The binder covered a surface of a cupin from Actinomycetes made mostly of β-strands, where aliphatic and aromatic side chains lay among polar strand and loop residues. The binder was a 72-residue miniprotein with two helices. All structures and outcomes here were computed, not measured.

Target sequence: MKYVQSGGTTAAGPSDWFTGAVYIDGVQSPGEDSTLSCAHVRFTPGARTFWHTHPQGQTLYVTDGIGWVGTRTSTTQEIRPGDVVFIEPGEEHWHGATPERFMSHVALNEADDEGRVVTWLDPVTDDEYSA

Starting binder sequence: MSEAEVRLILAREILPIIEAIARKVREEGTSEEFLGLSEEEALKIADRLESMASQVRYIITELRKEIEEENQ

Predicted starting complex, target first:
Amino acid sequence: MKYVQSGGTTAAGPSDWFTGAVYIDGVQSPGEDSTLSCAHVRFTPGARTFWHTHPQGQTLYVTDGIGWVGTRTSTTQEIRPGDVVFIEPGEEHWHGATPERFMSHVALNEADDEGRVVTWLDPVTDDEYSA
Amino acid sequence: MSEAEVRLILAREILPIIEAIARKVREEGTSEEFLGLSEEEALKIADRLESMASQVRYIITELRKEIEEENQ
């Protein structure tokens, strides 16, 4: 059997921004006509973002699996399909899959006046992930 | 399937999600059972989501044009 995939490709999430394997289907990147950053993101079990901020905030909508989200002021909170997470501008946070399940979500962000969407910080340690 | 076709499928799946979230924030964002926001905060968040929905509608239109040109 020969198979040739046509069209766009799923991107692997860079190891500078994610712990574990993460896969990203981009819908839109910000540019001259739009400030929107929009993607569907899939986390393998145990995978998660690094700590990060969004200058314009972030909206997450969970589409499948079971995930976790954390902030500097909260412990890990579970998220499930249909849940919405609103991250405030400048709020340090992370999100990912649980150790036992995949998780996927839509991510909505906007670029600021300087074109910035995100600032990546340190990895989320295993202790922070499980807190 | 072209990159534009894949993006169109994804954009069309995401648009109603954004619209539903925006509506829920506008109607229920002040509820303690949901977000417990002030009226001002709920309005700001709903307006941003509606702006994002408008951008996705524009992107859908542009992707449809691109796909039609690819098929000519």

## Candidate 1: position 52

With phenylalanine in place of Met52, the binder was predicted to hold the target more loosely than the starting design did. Methionine had rested against the target's Leu36, Leu108 and Glu110. The mutant could not be placed reliably, perhaps because a rigid ring fitted poorly where a flexible chain had lain.

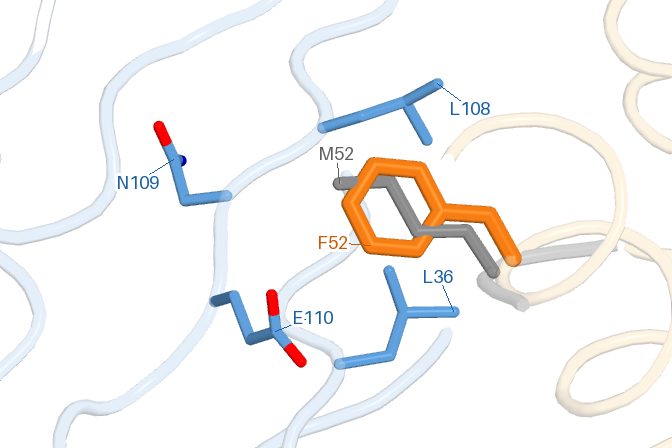
Phenylalanine (orange) in place of Met52 (gray), with target Leu36, Leu108 and Glu110 (blue). Here and below, any dashes link polar atoms that lie close in one sampled model; the text follows the consensus of the predictions, so the two can differ.

## Candidate 2: position 55

The sequence containing arginine in place of Gln55 bound more loosely in the model. Glutamine had hydrogen-bonded to target Ser34 and Thr35 and to the backbone of Thr35 and Leu36. Arginine kept only the Ser34 bond and the packing against Leu36, and binder Arg48 lost a hydrogen bond to target Gln56.

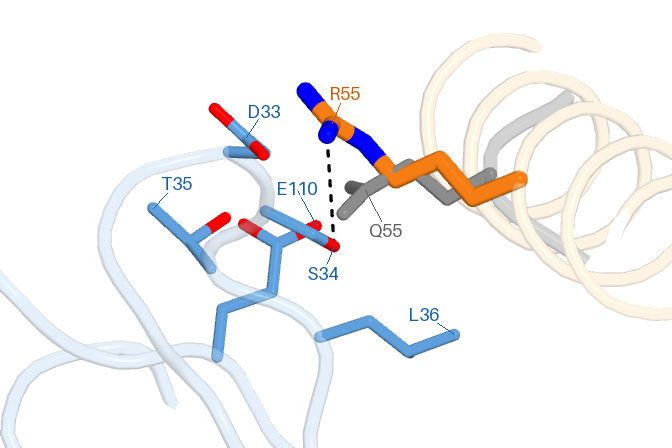
Arginine in place of Gln55, with target Ser34, Thr35 and Leu36.

## Candidate 3: positions 7, 10, 48 and 49

In the variant with alanine in place of Arg7, asparagine in place of Leu10, lysine in place of Arg48 and phenylalanine in place of Leu49, the predicted interaction was greatly weakened. No dependable pose emerged. Possible losses included Arg7's hydrogen bonds to target Val27 and Gln28 and Arg48's salt bridge to target Glu110.

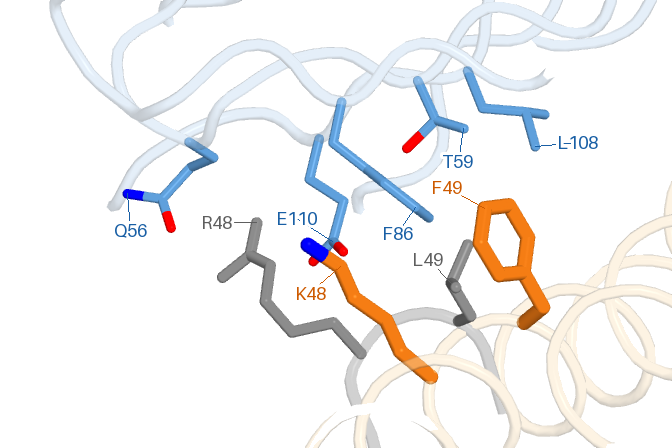
Phenylalanine in place of Leu49 and lysine in place of Arg48, with target Gln56, Phe86 and Glu110.

## Candidate 4: position 17

Versus the starting design, a binder with aspartate in place of Ile17 was predicted to bind worse. Isoleucine, on the first helix, had lain against target Tyr61. The new pose was uncertain, but burying a carboxylate against that ring would probably be costly.

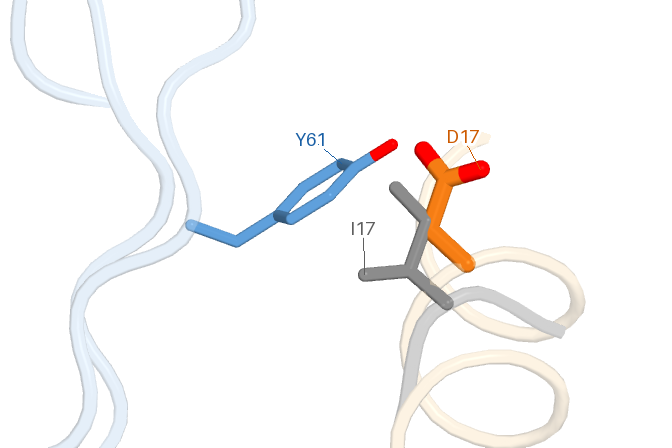
Aspartate in place of Ile17, with target Tyr61.

## Candidate 5: position 6

This mutant had glutamate in place of Val6; predicted binding was enhanced, and the mutation was carried forward. Both side chains only grazed the target near Gly8, which explained little, although binder Leu10 gained contact with target His40.

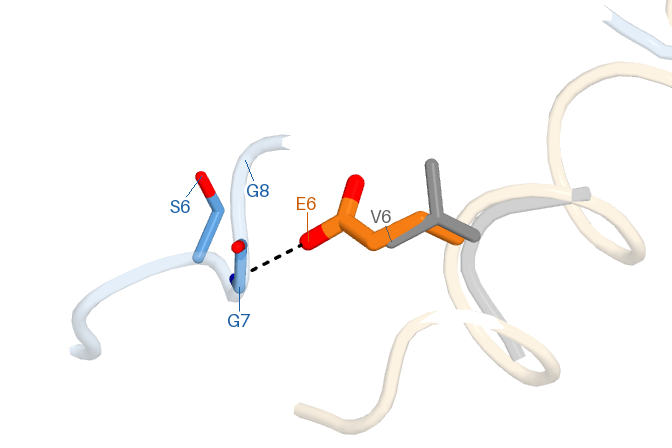
Glutamate in place of Val6, with target Ser6, Gly7 and Gly8.

## Candidate 6: positions 6, 7, 49 and 59

Modelled here were aspartate in place of Glu6, valine in place of Arg7, methionine in place of Leu49 and leucine in place of Ile59, and they appeared to impair binding severely. The complex was poorly defined. Valine lacks the polar side chain Arg7 had offered target Val27 and Gln28, one possible cause.

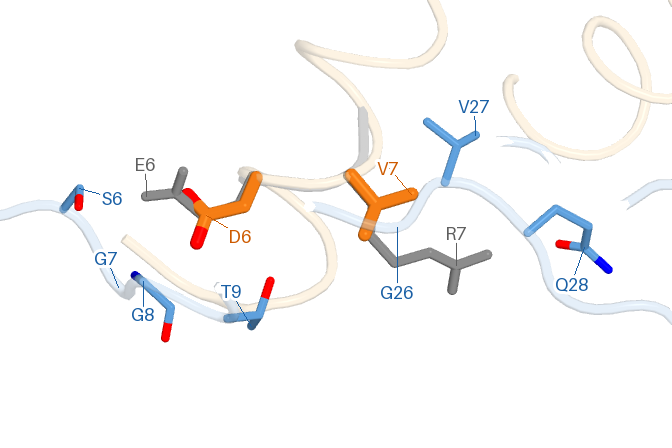
Valine in place of Arg7 and aspartate in place of Glu6, laid onto the earlier pose by target Gly8, Val27 and Gln28.

## Candidate 7: positions 17, 18, 35 and 48

With alanine in place of Ile17, threonine in place of Ile18, isoleucine in place of Leu35 and tyrosine in place of Arg48, the binder was expected to hold on far more loosely than the best design so far. Its placement was unreliable. Smaller residues probably covered target Tyr61 and Leu108 less well, and tyrosine could not replace the salt bridge to target Glu110.

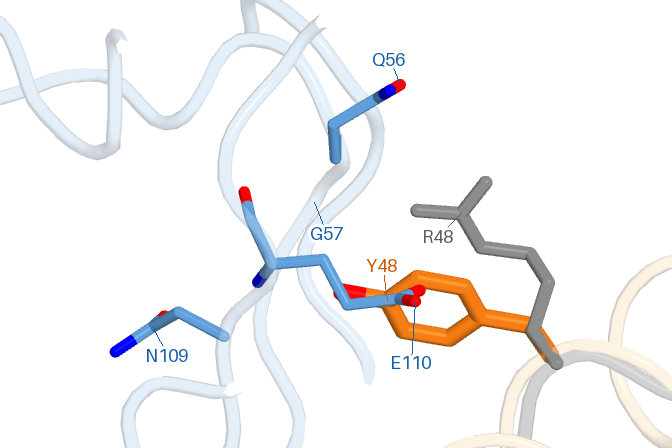
Tyrosine in place of Arg48, laid onto the earlier pose by target Gln56 and Glu110.

## Candidate 8: positions 43, 45 and 55

The sequence containing asparagine in place of Leu43, leucine in place of Ile45 and glutamate in place of Gln55 bound more tightly in the model and became the best design so far. Along the second helix, position 43 made no lasting contact and position 45 still met target Phe86. Glu55 stayed against target Leu36 but kept only the hydrogen bond to Ser34.

On the first helix, Glu6 gained packing against target Gly8, as did Arg7 and Ala11 against target Val27. That closer fit may have outweighed the lost hydrogen bonds, though no single mutation could be credited.

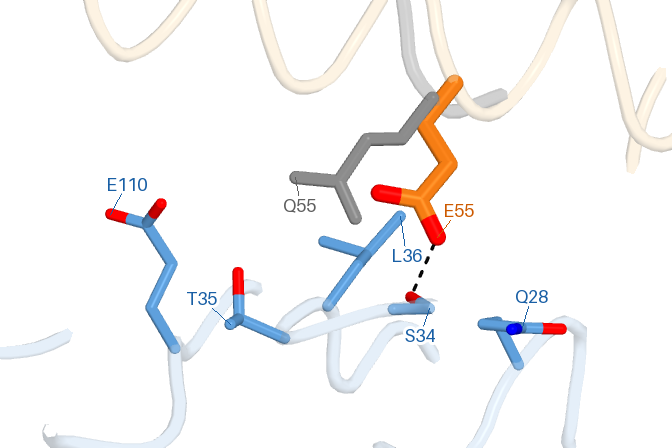
Glutamate in place of Gln55, with target Ser34, Thr35 and Leu36.

## Candidate 9: positions 10, 11, 14 and 55

In the variant with tyrosine in place of both Leu10 and Ile14, serine in place of Ala11 and aspartate in place of Glu55, the computed interaction was much weaker. Leu10 had fitted against target Asp25, Val27 and His40, and Ile14 against target Cys38 and Val106. The rings may have crowded these strands, but there was no trustworthy pose to check.

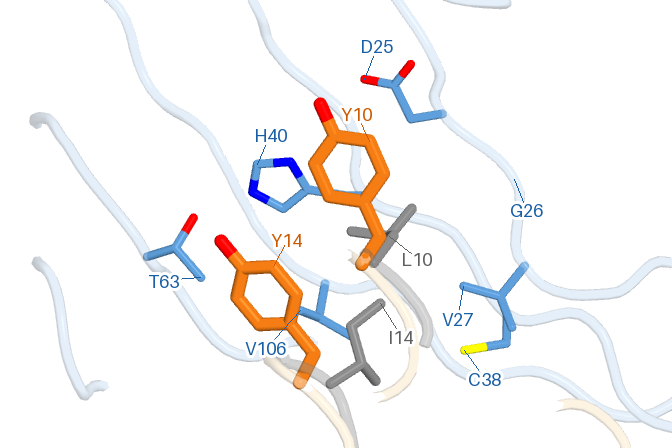
Tyrosine in place of Leu10 and Ile14, laid onto the earlier pose by target Val27, Cys38, His40 and Val106.

## Candidate 10: positions 3, 7, 17 and 49

Versus the best design so far, a binder with glutamine in place of Glu3, methionine in place of Arg7, tyrosine in place of Ile17 and asparagine in place of Leu49 was predicted to bind far worse. Its pose remained unresolved. Losing Arg7's hydrogen bonds or adding bulk against target Tyr61 could have contributed.

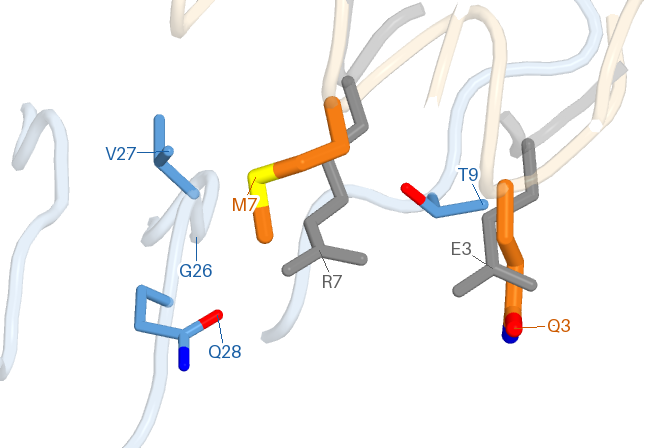
Methionine in place of Arg7 and glutamine in place of Glu3, laid onto the earlier pose by target Val27 and Gln28.

## Candidate 11: positions 3, 6, 35 and 49

This mutant had lysine in place of Glu3, glycine in place of Glu6, glutamate in place of Leu35 and valine in place of Leu49; predicted binding was sharply diminished. Glycine lost the hydrogen bond to the backbone of target Gly8. In the binder's loop, Glu35 gave up leucine's contact with target Phe86, plausibly because a charge prefers water. The binder shifted, and its Phe34 now met target Val84 and Phe86.

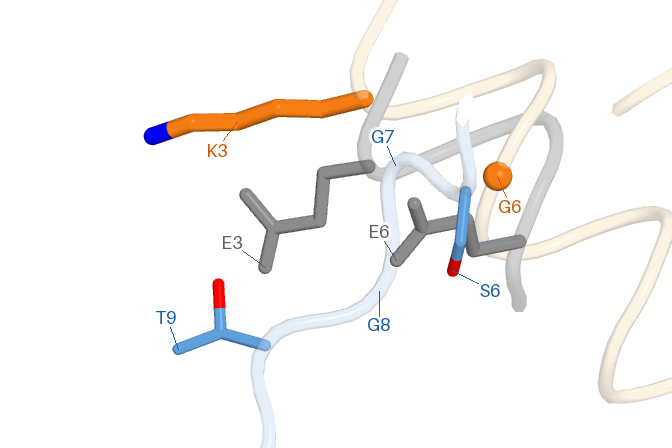
Glycine in place of Glu6 and lysine in place of Glu3, with target Gly7 and Gly8.

## Candidate 12: positions 7, 10 and 21

Glutamine in place of Arg7, glutamate in place of Leu10 and valine in place of Ile21 were modelled together and appeared to impair binding. Gln7 kept the bond to the backbone of target Val27 but lost the one to Gln28. Glu10 formed a salt bridge with target Arg42, yet sat near the like charge of target Asp25, which may have offset it. The shorter Val21 no longer reached target Phe86.

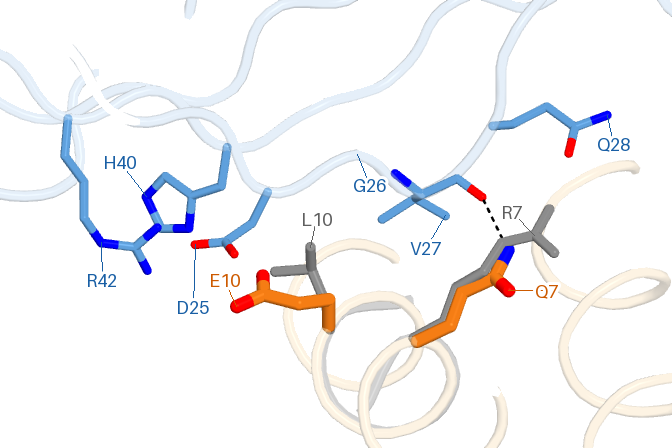
Glutamate in place of Leu10 and glutamine in place of Arg7, with target Asp25, Val27, Gln28 and Arg42.

## Candidate 13: position 21

With glutamine in place of Ile21, the binder's predicted hold was far looser than that of the best design so far. Isoleucine had nestled among target Tyr61, Val84 and Phe86. The mutant found no convincing pose, suggesting that this hydrophobic patch tolerated a polar amide poorly.

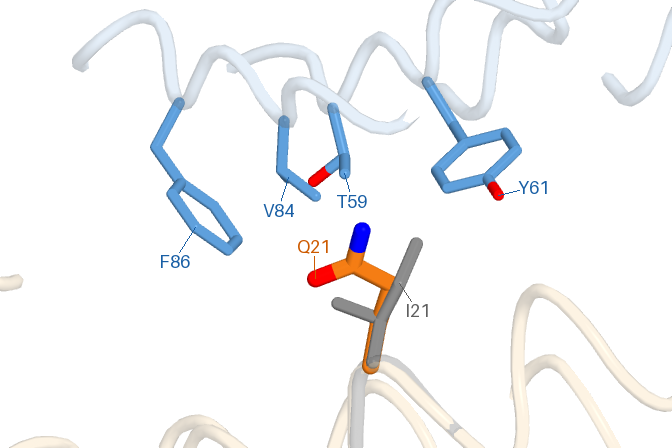
Glutamine in place of Ile21, laid onto the earlier pose by target Tyr61, Val84 and Phe86.

## Candidate 14: positions 9, 24, 45 and 55

The sequence containing alanine in place of Ile9, leucine in place of Lys24, isoleucine in place of Leu45 and threonine in place of Glu55 was computed to bind much more loosely. Of the original residues, only Leu45 and Glu55 had touched the target steadily. Threonine may have been too short to reach target Ser34, though the pose was too doubtful to tell.

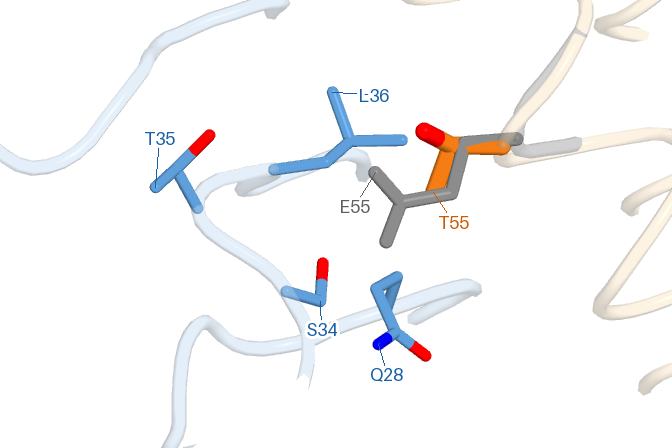
Threonine in place of Glu55, laid onto the earlier pose by target Ser34 and Leu36.

## Candidate 15: positions 6, 45 and 55

In the variant with valine in place of Glu6, isoleucine in place of Leu45 and glutamine in place of Glu55, the modelled interaction was greatly weakened. All were reversions to the start. Gln55 regained its hydrogen bonds, but Val6 lost the bond to target Gly8, and the first helix lost packing against target Val27 and His40. Richer hydrogen bonding at position 55 evidently did not compensate.

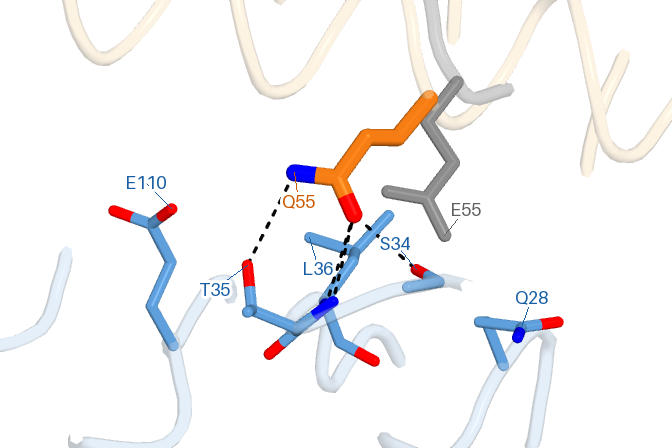
Glutamine in place of Glu55, with target Ser34, Thr35 and Leu36.

## Candidate 16: positions 25, 34, 45 and 48

Versus the best design so far, a binder with proline in place of Val25, serine in place of Phe34, phenylalanine in place of Leu45 and leucine in place of Arg48 was expected to bind far worse. No reliable complex emerged. Proline may have distorted the first helix near target Phe86, and leucine had no charge to pair with target Glu110.

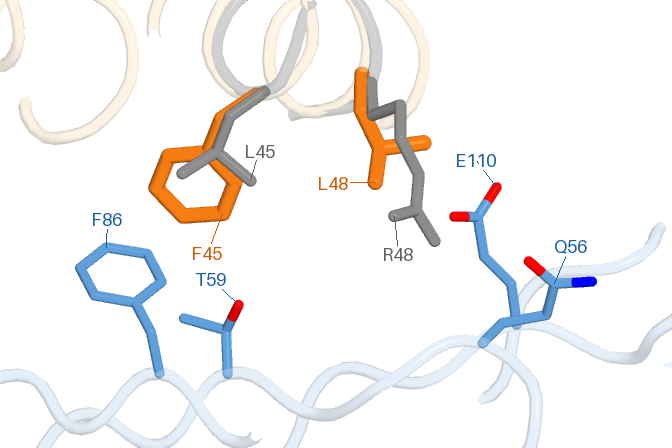
Leucine in place of Arg48 and phenylalanine in place of Leu45, laid onto the earlier pose by target Gln56, Phe86 and Glu110.

## Candidate 17: positions 1, 3, 7 and 49

This mutant had leucine in place of Met1, glycine in place of Glu3, serine in place of Arg7 and tryptophan in place of Leu49; predicted binding fell steeply. Its placement was uncertain. Serine probably could not span the gap to target Val27 and Gln28, and tryptophan may have been too large beside target Thr59 and Phe86.

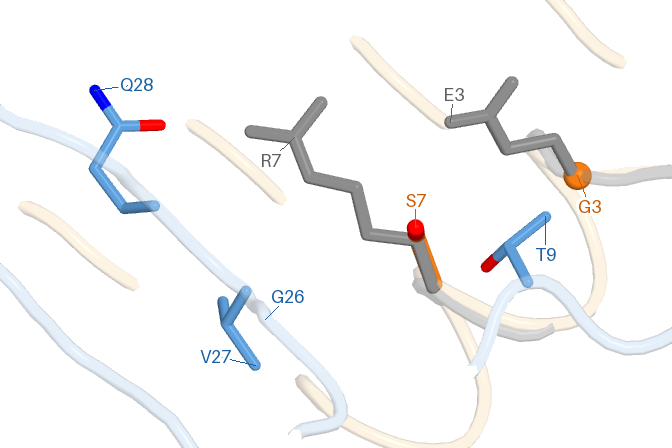
Serine in place of Arg7 and glycine in place of Glu3, laid onto the earlier pose by target Val27 and Gln28.

## Candidate 18: positions 8, 9, 34 and 62

Modelled here were glutamate in place of Leu8, valine in place of Ile9, tyrosine in place of Phe34 and lysine in place of Glu62, and they appeared to enhance binding, so all were kept. Tyr34 only brushed target Phe86, as phenylalanine had, and the others made no lasting contact before or after. The contacts did not explain the gain.

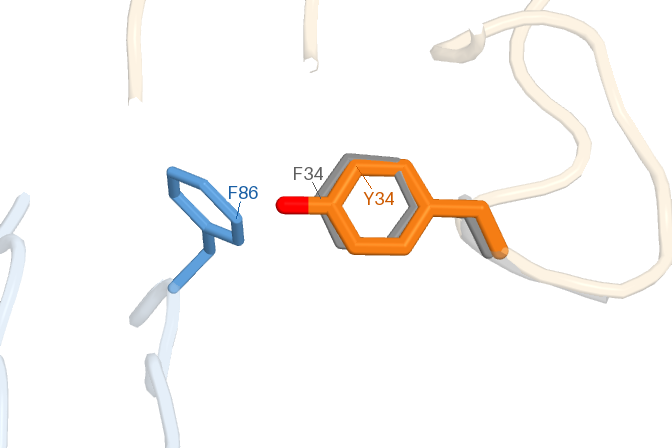
Tyrosine in place of Phe34, with target Phe86.

## What the predictions favored

Candidate 18, which also carried the mutations of candidates 5 and 8, was the best overall and was predicted to bind far better than the start.

Final binder sequence: MSEAEEREVLAREILPIIEAIARKVREEGTSEEYLGLSEEEANKLADRLESMASEVRYIITKLRKEIEEENQ

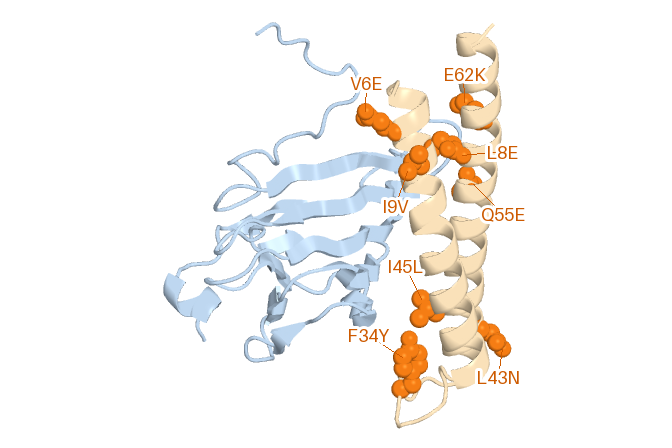
The final complex, with the target pale blue, the binder pale orange and side chains that differ from the start as orange spheres.

The predictions favored aliphatic side chains over the target's strands: Ile21 against target Tyr61, Val84 and Phe86, Ile17 against target Tyr61, and the flexible Met52 against target Leu36 and Leu108. Single mutations supported each of these. Binder Leu10, Ile14 and Ile18 extended that face, while Val25, Leu35 and Leu45 gathered around target Phe86.

Among polar positions, the favored designs had Arg7 bonding to target Val27 and Gln28, Arg48 pairing with target Glu110, Glu55 reaching target Ser34, and glutamate at position 6. Only the last was isolated by a single mutation. The predictions argued against aspartate at 17, glutamine at 21, phenylalanine at 52 and arginine at 55 and, less directly, against replacing either interface arginine or putting bulky rings or charges into the hydrophobic face.